# Designing a nanobody against NACHT, LRR and PYD domains-containing protein 12-like

The target is NACHT, LRR and PYD domains-containing protein 12-like.

Target sequence: MLQMSEEPLDELNAMKYNTSYEGRRRLIPAVINCRKALFSGCNLSDQHCEIVSSALQSSNCVLRELDLSNNDLQDSGVKFISDGLKNPNCQLQILRY

Starting nanobody, numbered sequentially along the chain: QVQLVESGGGLVQAGGSLRLSCAASGRTRLPLDMAWFRQAPGKEREFVAAVLISDSIYYADSVKGRFTISRDNAKNTVFLQMNSLKPEDTAVYYCAASDVYDTRVEESDFDYWGQGTQVTVSS

Predicted structure:
């Protein structure tokens, strides 16, 4: 069993780790422990945006850049993200949506 | 996809006030990052003010304390209240919008632009 490093990743690119939508979507919770996360075209939903929003509001989150482009996040997904961005703990600098 | 329509421009004496409005319409995800830029004759277009989907607000140094940006999310409309106007504020003012959130607020991040509204400040 491979144990993940305790140090934050510089970049998490979902395309590099998995070839299936399910495999890529399962990486979403890991955004809290990386500086840049790329999830373009991963068939994400508003449920994944809720997970991301919770991560953005955590003082432990180091994420600075996030790409959620080319996913049908719906209005509810964008609302989750925007609410997360308003939290004072959020350190995100760049979001594609 | 997104159409932006500016209004509220005109001729005003130095020291006066104007309020610009920009209404966004079309098939778009809401909310959007929205901004005002301006271009004086013979100059490059420059940043004036922005309000991001985080509700963060940014101003160019040249307008701080005189201009106020605000947004009505229900109508997807952004406003620019311009007080204490100076002749150097004379320009075409453009509304811009983006579905890319970037706290650096660079012109290249904005894909949707209005046609502009003329503001002329006489001395």

All structures and binding effects described here are predicted by computation, and none has been measured.

## CDR3 and its neighbouring loops

Problem: Step 1 makes the replacements Y101M and R104A in the starting binder, our first incumbent. What happens to binding?

Solution: Predicted binding is greatly reduced. Binder Y101 lies against target L85, Q93, I94 and L95 and forms a backbone hydrogen bond with L95, while binder R104 only grazes I94. The variant has no reliable bound structure. Flexible methionine may be a poor substitute for the broad ring, though the paired replacements leave the cause open.

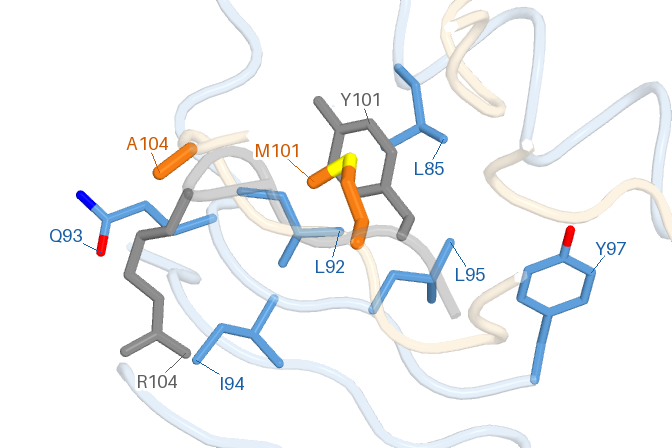
Y101M and R104A near target L85, Q93, I94 and L95, with old side chains gray, new ones orange and target residues blue. Here and below, any dashes link polar atoms that lie close in one sampled model; the discussion ignores those that don't recur across predictions.

Problem: How does the binder respond in step 2 to S54H with D102E?

Solution: Predicted affinity falls steeply. Binder S54, in CDR2, rests on the target's helical L85, and binder D102 brushes Q93 and I94. No dependable pose emerges for the variant. A histidine ring may be hard to fit where a small serine sits, but the longer acid at 102 could also contribute.

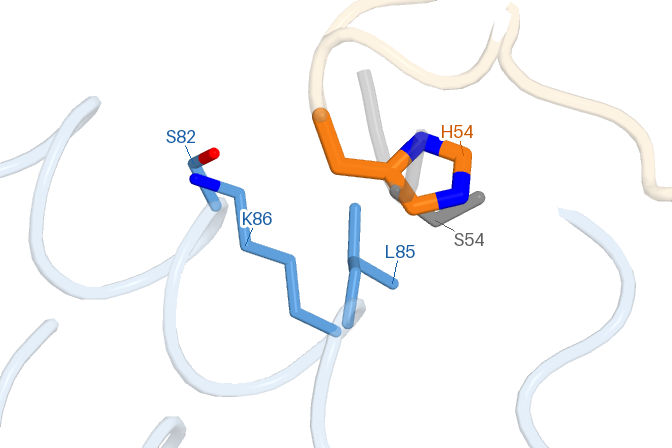
S54H beside target S82, L85 and K86.

Problem: Step 3 combines S54D, D99E and D109Y. What do they do together?

Solution: They are predicted to weaken binding. Binder D54 keeps the contact with target L85, and E99 trades side-by-side packing on target Y97 for a backbone hydrogen bond. Binder Y109 skims target I94 and R96, which D109 does not steadily reach, and binder R29 gains contact with target D75. These contacts do not explain the decline.

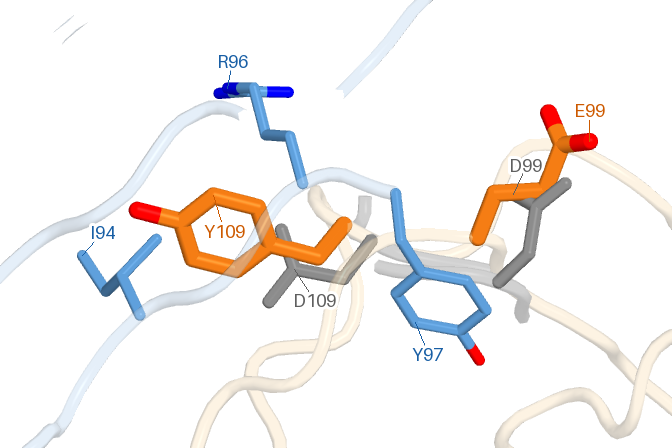
D99E and D109Y with target I94, R96 and Y97.

Problem: What follows in step 4 from T103E and R104S?

Solution: The pair is predicted to be very harmful. Binder T103 touches target Q93 and hydrogen-bonds to it, backbone to backbone, while R104 is peripheral. The variant cannot be placed with confidence. Both replacements make this stretch of CDR3 more negative, which might disturb the loop or its fit.

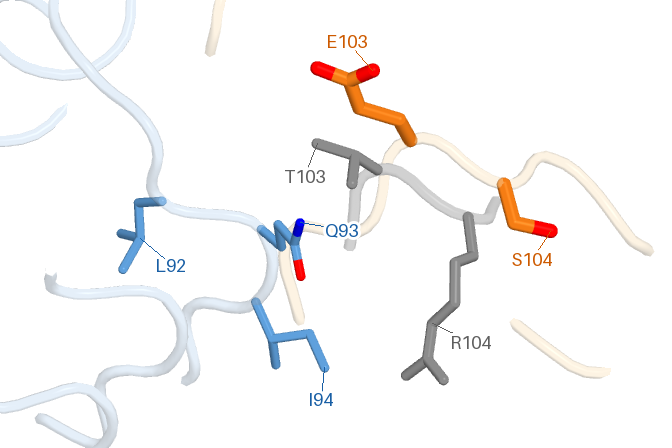
T103E and R104S alongside target L92, Q93 and I94.

Problem: Step 5 introduces two aromatic residues, L32Y and R104F. How does the design fare?

Solution: Predicted binding is reduced, so the starting binder remains the incumbent. Binder L32, in CDR1, has a marginal contact with target Y97, as R104 does with target I94. Neither new ring touches the target consistently, so the added bulk apparently finds no surface to cover.

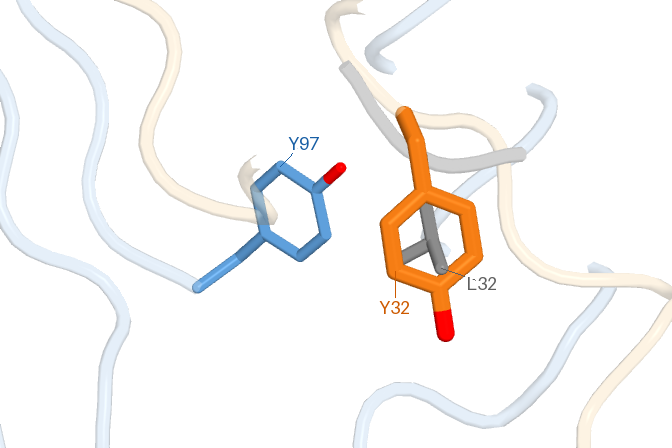
L32Y and target Y97.

## Around target L85 and Y97

Problem: Step 6 applies S54D and D99E. What is the effect?

Solution: Predicted affinity rises, and this variant becomes the incumbent. Binder D54 reaches target K86 as well as L85, putting an acid near a positive side chain. E99 retains the packing on target Y97 and adds a backbone hydrogen bond. Binder D33 also gains packing and hydrogen bonds with Y97, although Y101 loses target I94.

The two replacements share the credit. Step 3 differs only by D109Y, so that replacement is predicted to be harmful in this background.

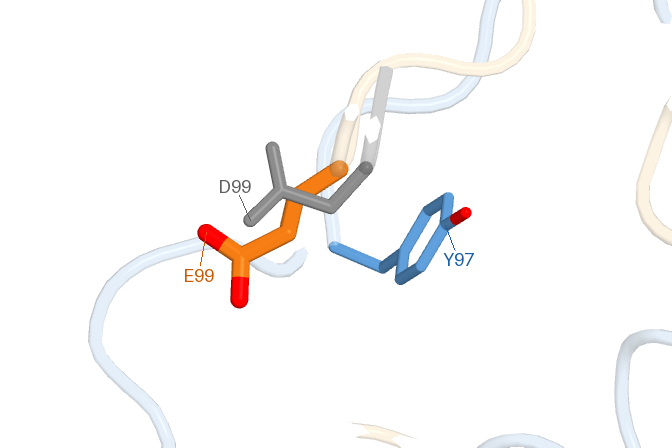
D99E next to target Y97.

Problem: In step 7, what comes of D33W and D54P?

Solution: Predicted binding is sharply reduced. Binder D33 hydrogen-bonds with target Y97 and D54 lies against target L85 and K86, but the variant yields no trustworthy complex. Tryptophan is far larger than aspartate, and proline removes a charge while constraining the backbone. Either could upset the fit.

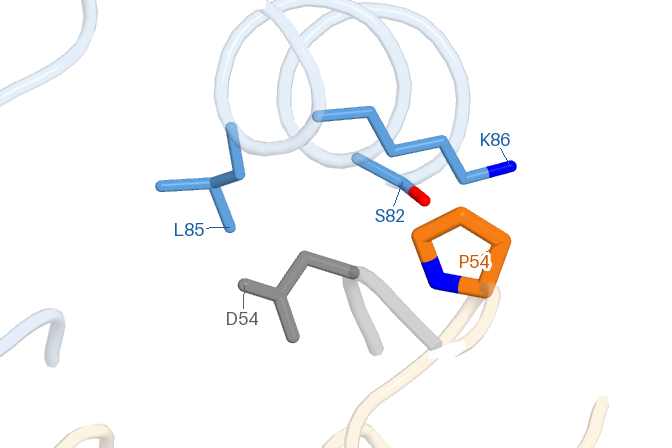
D54P overlaid on the incumbent's pose, near target S82, L85 and K86.

Problem: Step 8 pairs L32I with Y101Q. Where does that leave the binder?

Solution: Predicted affinity drops a long way. The binder shifts to a different pose: I32 meets target L2 instead of grazing Y97, and Q101 meets target Y17 instead of L85, Q93 and L95. Since L32I is a modest change at a marginal contact, losing the ring at 101 is the likelier cause.

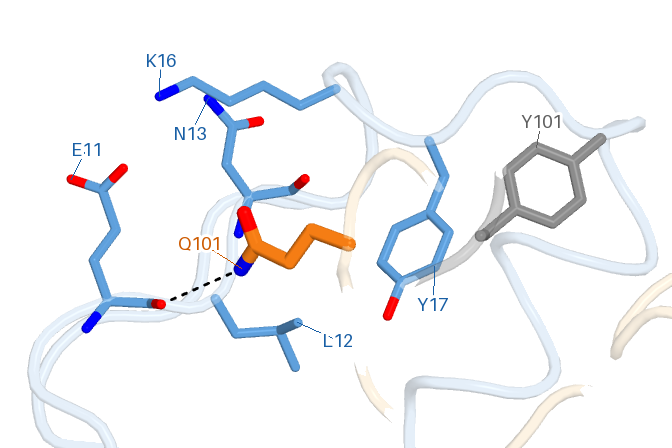
Y101Q with the old binder overlaid on the new pose, near target E11, L12, N13, K16 and Y17.

Problem: What do D54Y, S98I and Y101Q accomplish in step 9?

Solution: They are predicted to weaken binding severely, and no convincing pose is found. In the incumbent, binder D54 contacts target L85 and K86, S98 has a backbone hydrogen bond to target Y97, and Y101 sits along the target's strand. Y101Q is shared with step 8, but the other replacements also disturb contact positions.

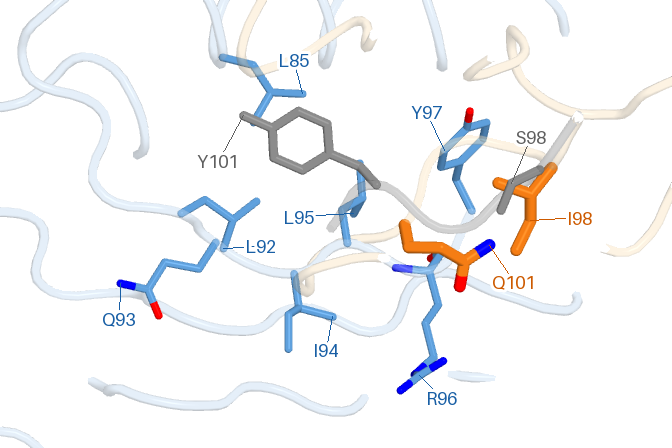
Y101Q and S98I overlaid on the incumbent's pose, beside target L85, Q93, L95 and Y97.

Problem: Step 10 tries D54G and Y101R. What is the result?

Solution: Predicted binding is much reduced, with no well-defined complex. Glycine removes the binder's acid near target K86, and arginine brings a charge to the spot where Y101 covers the greasy L85 and L95. Methionine, glutamine and arginine at 101 all accompany large predicted losses, which suggests that the ring matters, though none is tested alone.

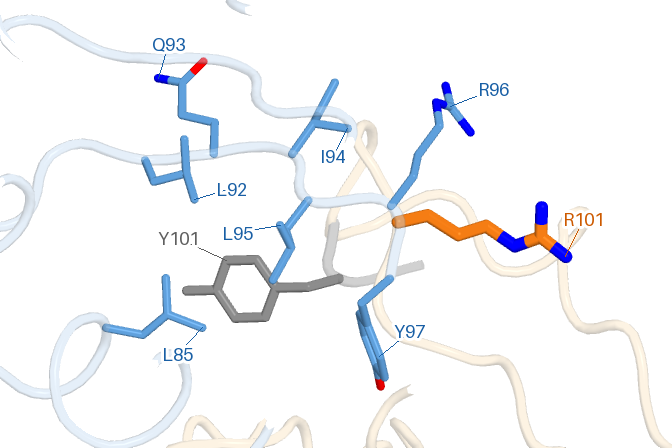
Y101R overlaid on the incumbent's pose, facing target L85, Q93, I94 and L95.

## The target's helix and adjoining strand

Problem: How do T28I, P31R and I53D affect the binder in step 11?

Solution: The trio is predicted to be strongly harmful. Binder T28 lightly touches target D75, P31 rests on V78, and I53 lies against L85 and Y97. The variant's placement is unresolved. Burying an aspartate against leucine and tyrosine is plausibly costly, since a charged group must shed water to sit there.

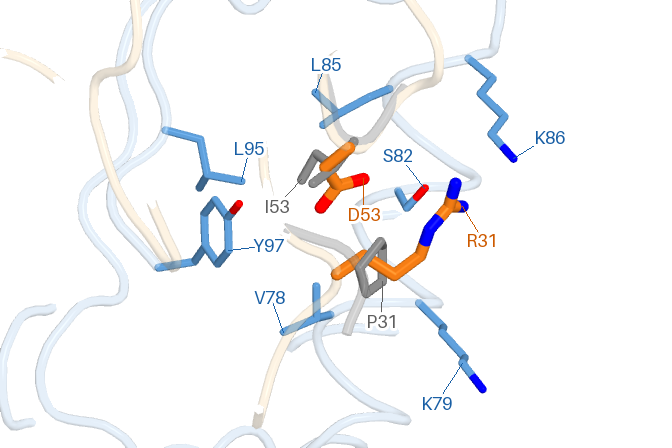
I53D and P31R overlaid on the incumbent's pose, near target V78, K79, L85 and Y97.

Problem: Step 12 enlarges two CDR3 residues through V100I and D102Y. What happens?

Solution: Predicted affinity falls substantially. Binder I100 contacts target R96 just as valine does, Y102 turns a light touch on I94 into packing, and P31 gains a backbone hydrogen bond to target Y97. However, binder I53 loses target L85, D33 loses its packing on Y97, and S98 loses its hydrogen bond there. The extra bulk may shift the binder at the expense of more useful contacts.

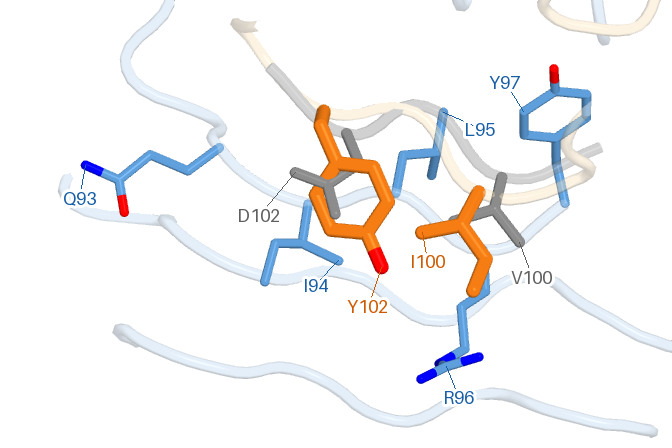
V100I and D102Y against target Q93, I94 and R96.

Problem: What should we expect in step 13 from P31W, I53E and T103V?

Solution: A large fall in predicted affinity results, and the variant has no credible pose. The replacements alter the binder's contacts with target V78, with L85 and Y97, and with Q93, respectively. As in step 11, an acid takes the place of hydrophobic I53, making it a reasonable suspect without proving the case.

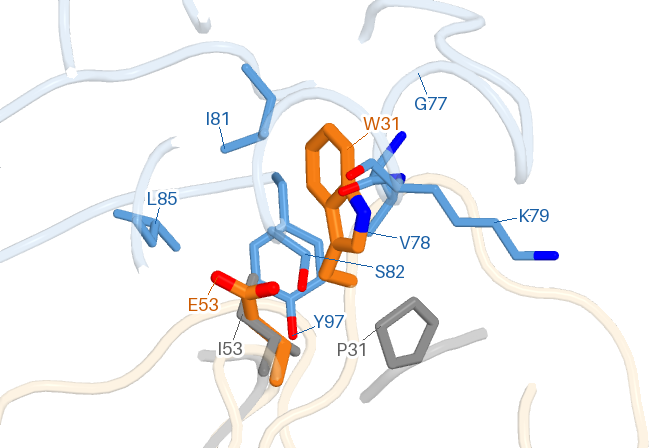
I53E and P31W overlaid on the incumbent's pose, by target V78, S82, L85 and Y97.

Problem: Step 14 brings together P31R and I53L. How does binding respond?

Solution: Predicted binding is improved, and the pair joins S54D and D99E in the incumbent. Binder L53 keeps target L85 and Y97, adds V78 and S82, and makes a backbone hydrogen bond to S82. Binder R29 gains packing on target V78 and Y97. R31 leaves V78 for target K79, despite lying near the like charges of K79 and K86.

Leucine's different branching may suit the helix surface better, though its effect is not isolated. P31R is evidently tolerated here, which points suspicion in step 11 toward I53D or T28I.

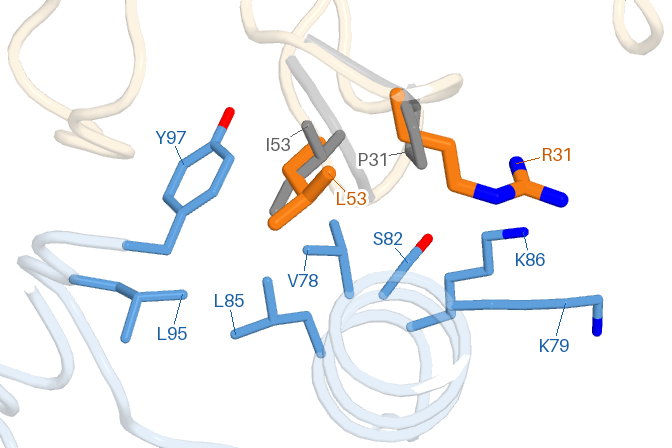
I53L and P31R among target V78, K79, S82, L85, K86 and Y97.

Problem: What do L32M and L53F do in step 15?

Solution: They are predicted to weaken binding markedly. Binder M32 grazes target Y97 as leucine does. F53 extends to target I81 and L95 but loses the hydrogen bond to S82. Binder R31 gains a backbone hydrogen bond to Y97, yet L30 and D33 lose theirs to target D75 and Y97, and R29 leaves V78. The larger ring may wedge CDR1 out of position, so touching more residues need not mean fitting better.

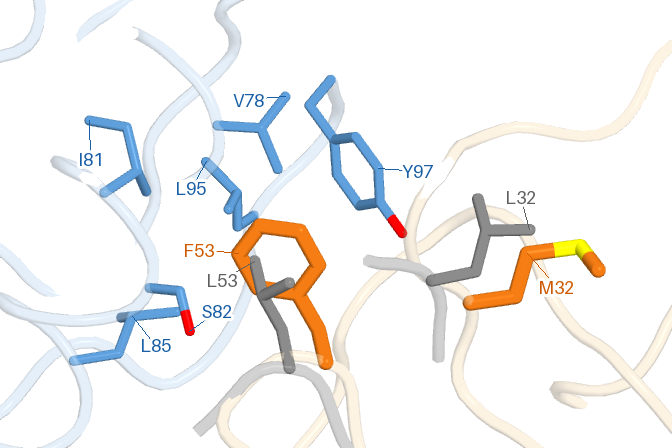
L53F and L32M with target V78, I81, S82, L85, L95 and Y97.

Problem: Step 16 makes two replacements that preserve charge, D54E and R104K. What is their effect?

Solution: Predicted affinity falls. Binder E54 still contacts target L85 and K86, while K104 gives up the faint touch on I94. Binder R31 gains a backbone hydrogen bond to target Y97, but R29 and L53 lose V78, and D33 loses its packing on Y97. Side-chain length and shape seem to matter even when charge stays the same.

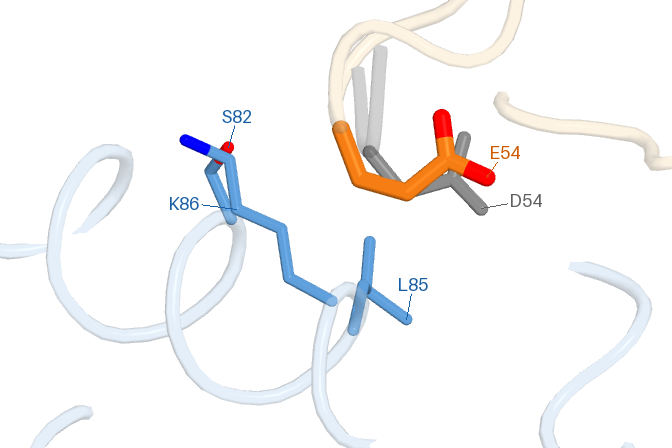
D54E near target S82, L85 and K86.

Problem: In step 17, how does the binder fare with D33N, T103R and D109Y?

Solution: The combination is predicted to strengthen binding and becomes the incumbent. Binder R103 exchanges threonine's contacts with target Q93 for a hydrogen bond to the backbone of L92, a job suited to arginine's long, hydrogen-donating side chain. N33 keeps only a light touch on target Y97, and Y109 skims I94 and R96.

Binder L30 settles on target Q74 and V78, and R31 gains a backbone hydrogen bond to Y97, while R29 lets go of V78 and Y97. No single replacement can claim the gain. D109Y, predicted to be harmful in step 3, is at least tolerated in this company.

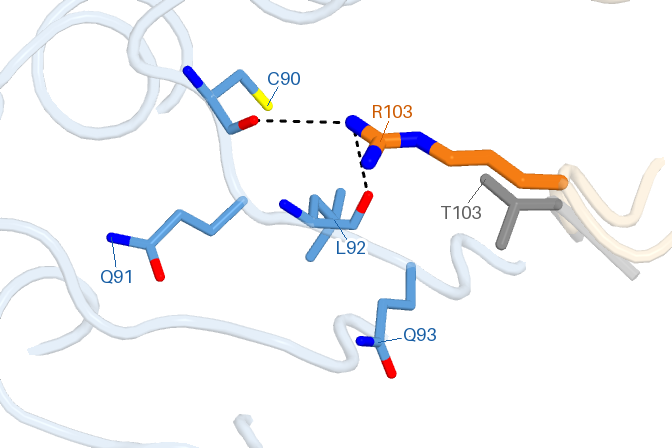
T103R beside target C90, Q91, L92 and Q93.

## What the target wants from a binder

The best design overall carries P31R, D33N, I53L, S54D, D99E, T103R and D109Y. Its predicted binding is greatly improved over the start, and its interface is modelled with confidence.

Final sequence: QVQLVESGGGLVQAGGSLRLSCAASGRTRLRLNMAWFRQAPGKEREFVAAVLLDDSIYYADSVKGRFTISRDNAKNTVFLQMNSLKPEDTAVYYCAASEVYDRRVEESYFDYWGQGTQVTVSS

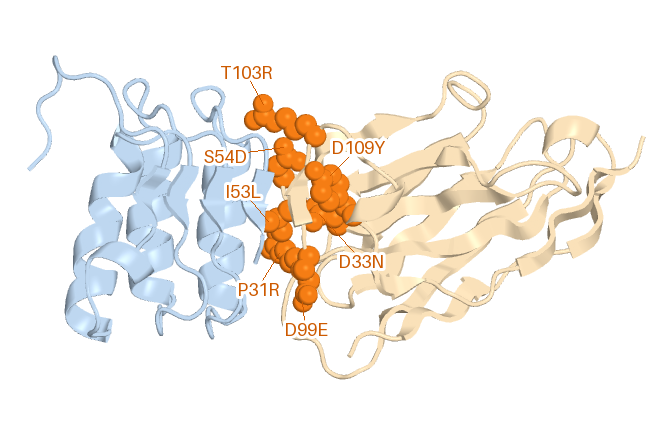
The whole final complex, with the target pale blue, the binder pale orange and side chains that differ from the start as orange spheres.

Along the target's strand, the predictions favor keeping tyrosine at binder 101, covering target L85, Q93 and L95 and pairing with the L95 backbone. Beside it, binder V100 rests on target R96, E99 bonds to the backbone of Y97, and R103 reaches the backbone of L92.

On the helix, they favor a medium-sized aliphatic residue at binder 53, with leucine spanning target V78, S82, L85 and Y97. Short acids suit the next positions: binder D54 lies against target L85, and D55, never varied, forms a salt bridge with K86. In CDR1, binder L30 covers target Q74 and V78, and backbone hydrogen bonds link L30 to target D75 and R31 to target Y97.

The predictions discourage losing the binder's ring at 101, placing an acid or phenylalanine at 53, putting a ring or glycine at 54, and enlarging 100 and 102 together. Because these replacements are all made in combination, each warning is an inference about the individual position.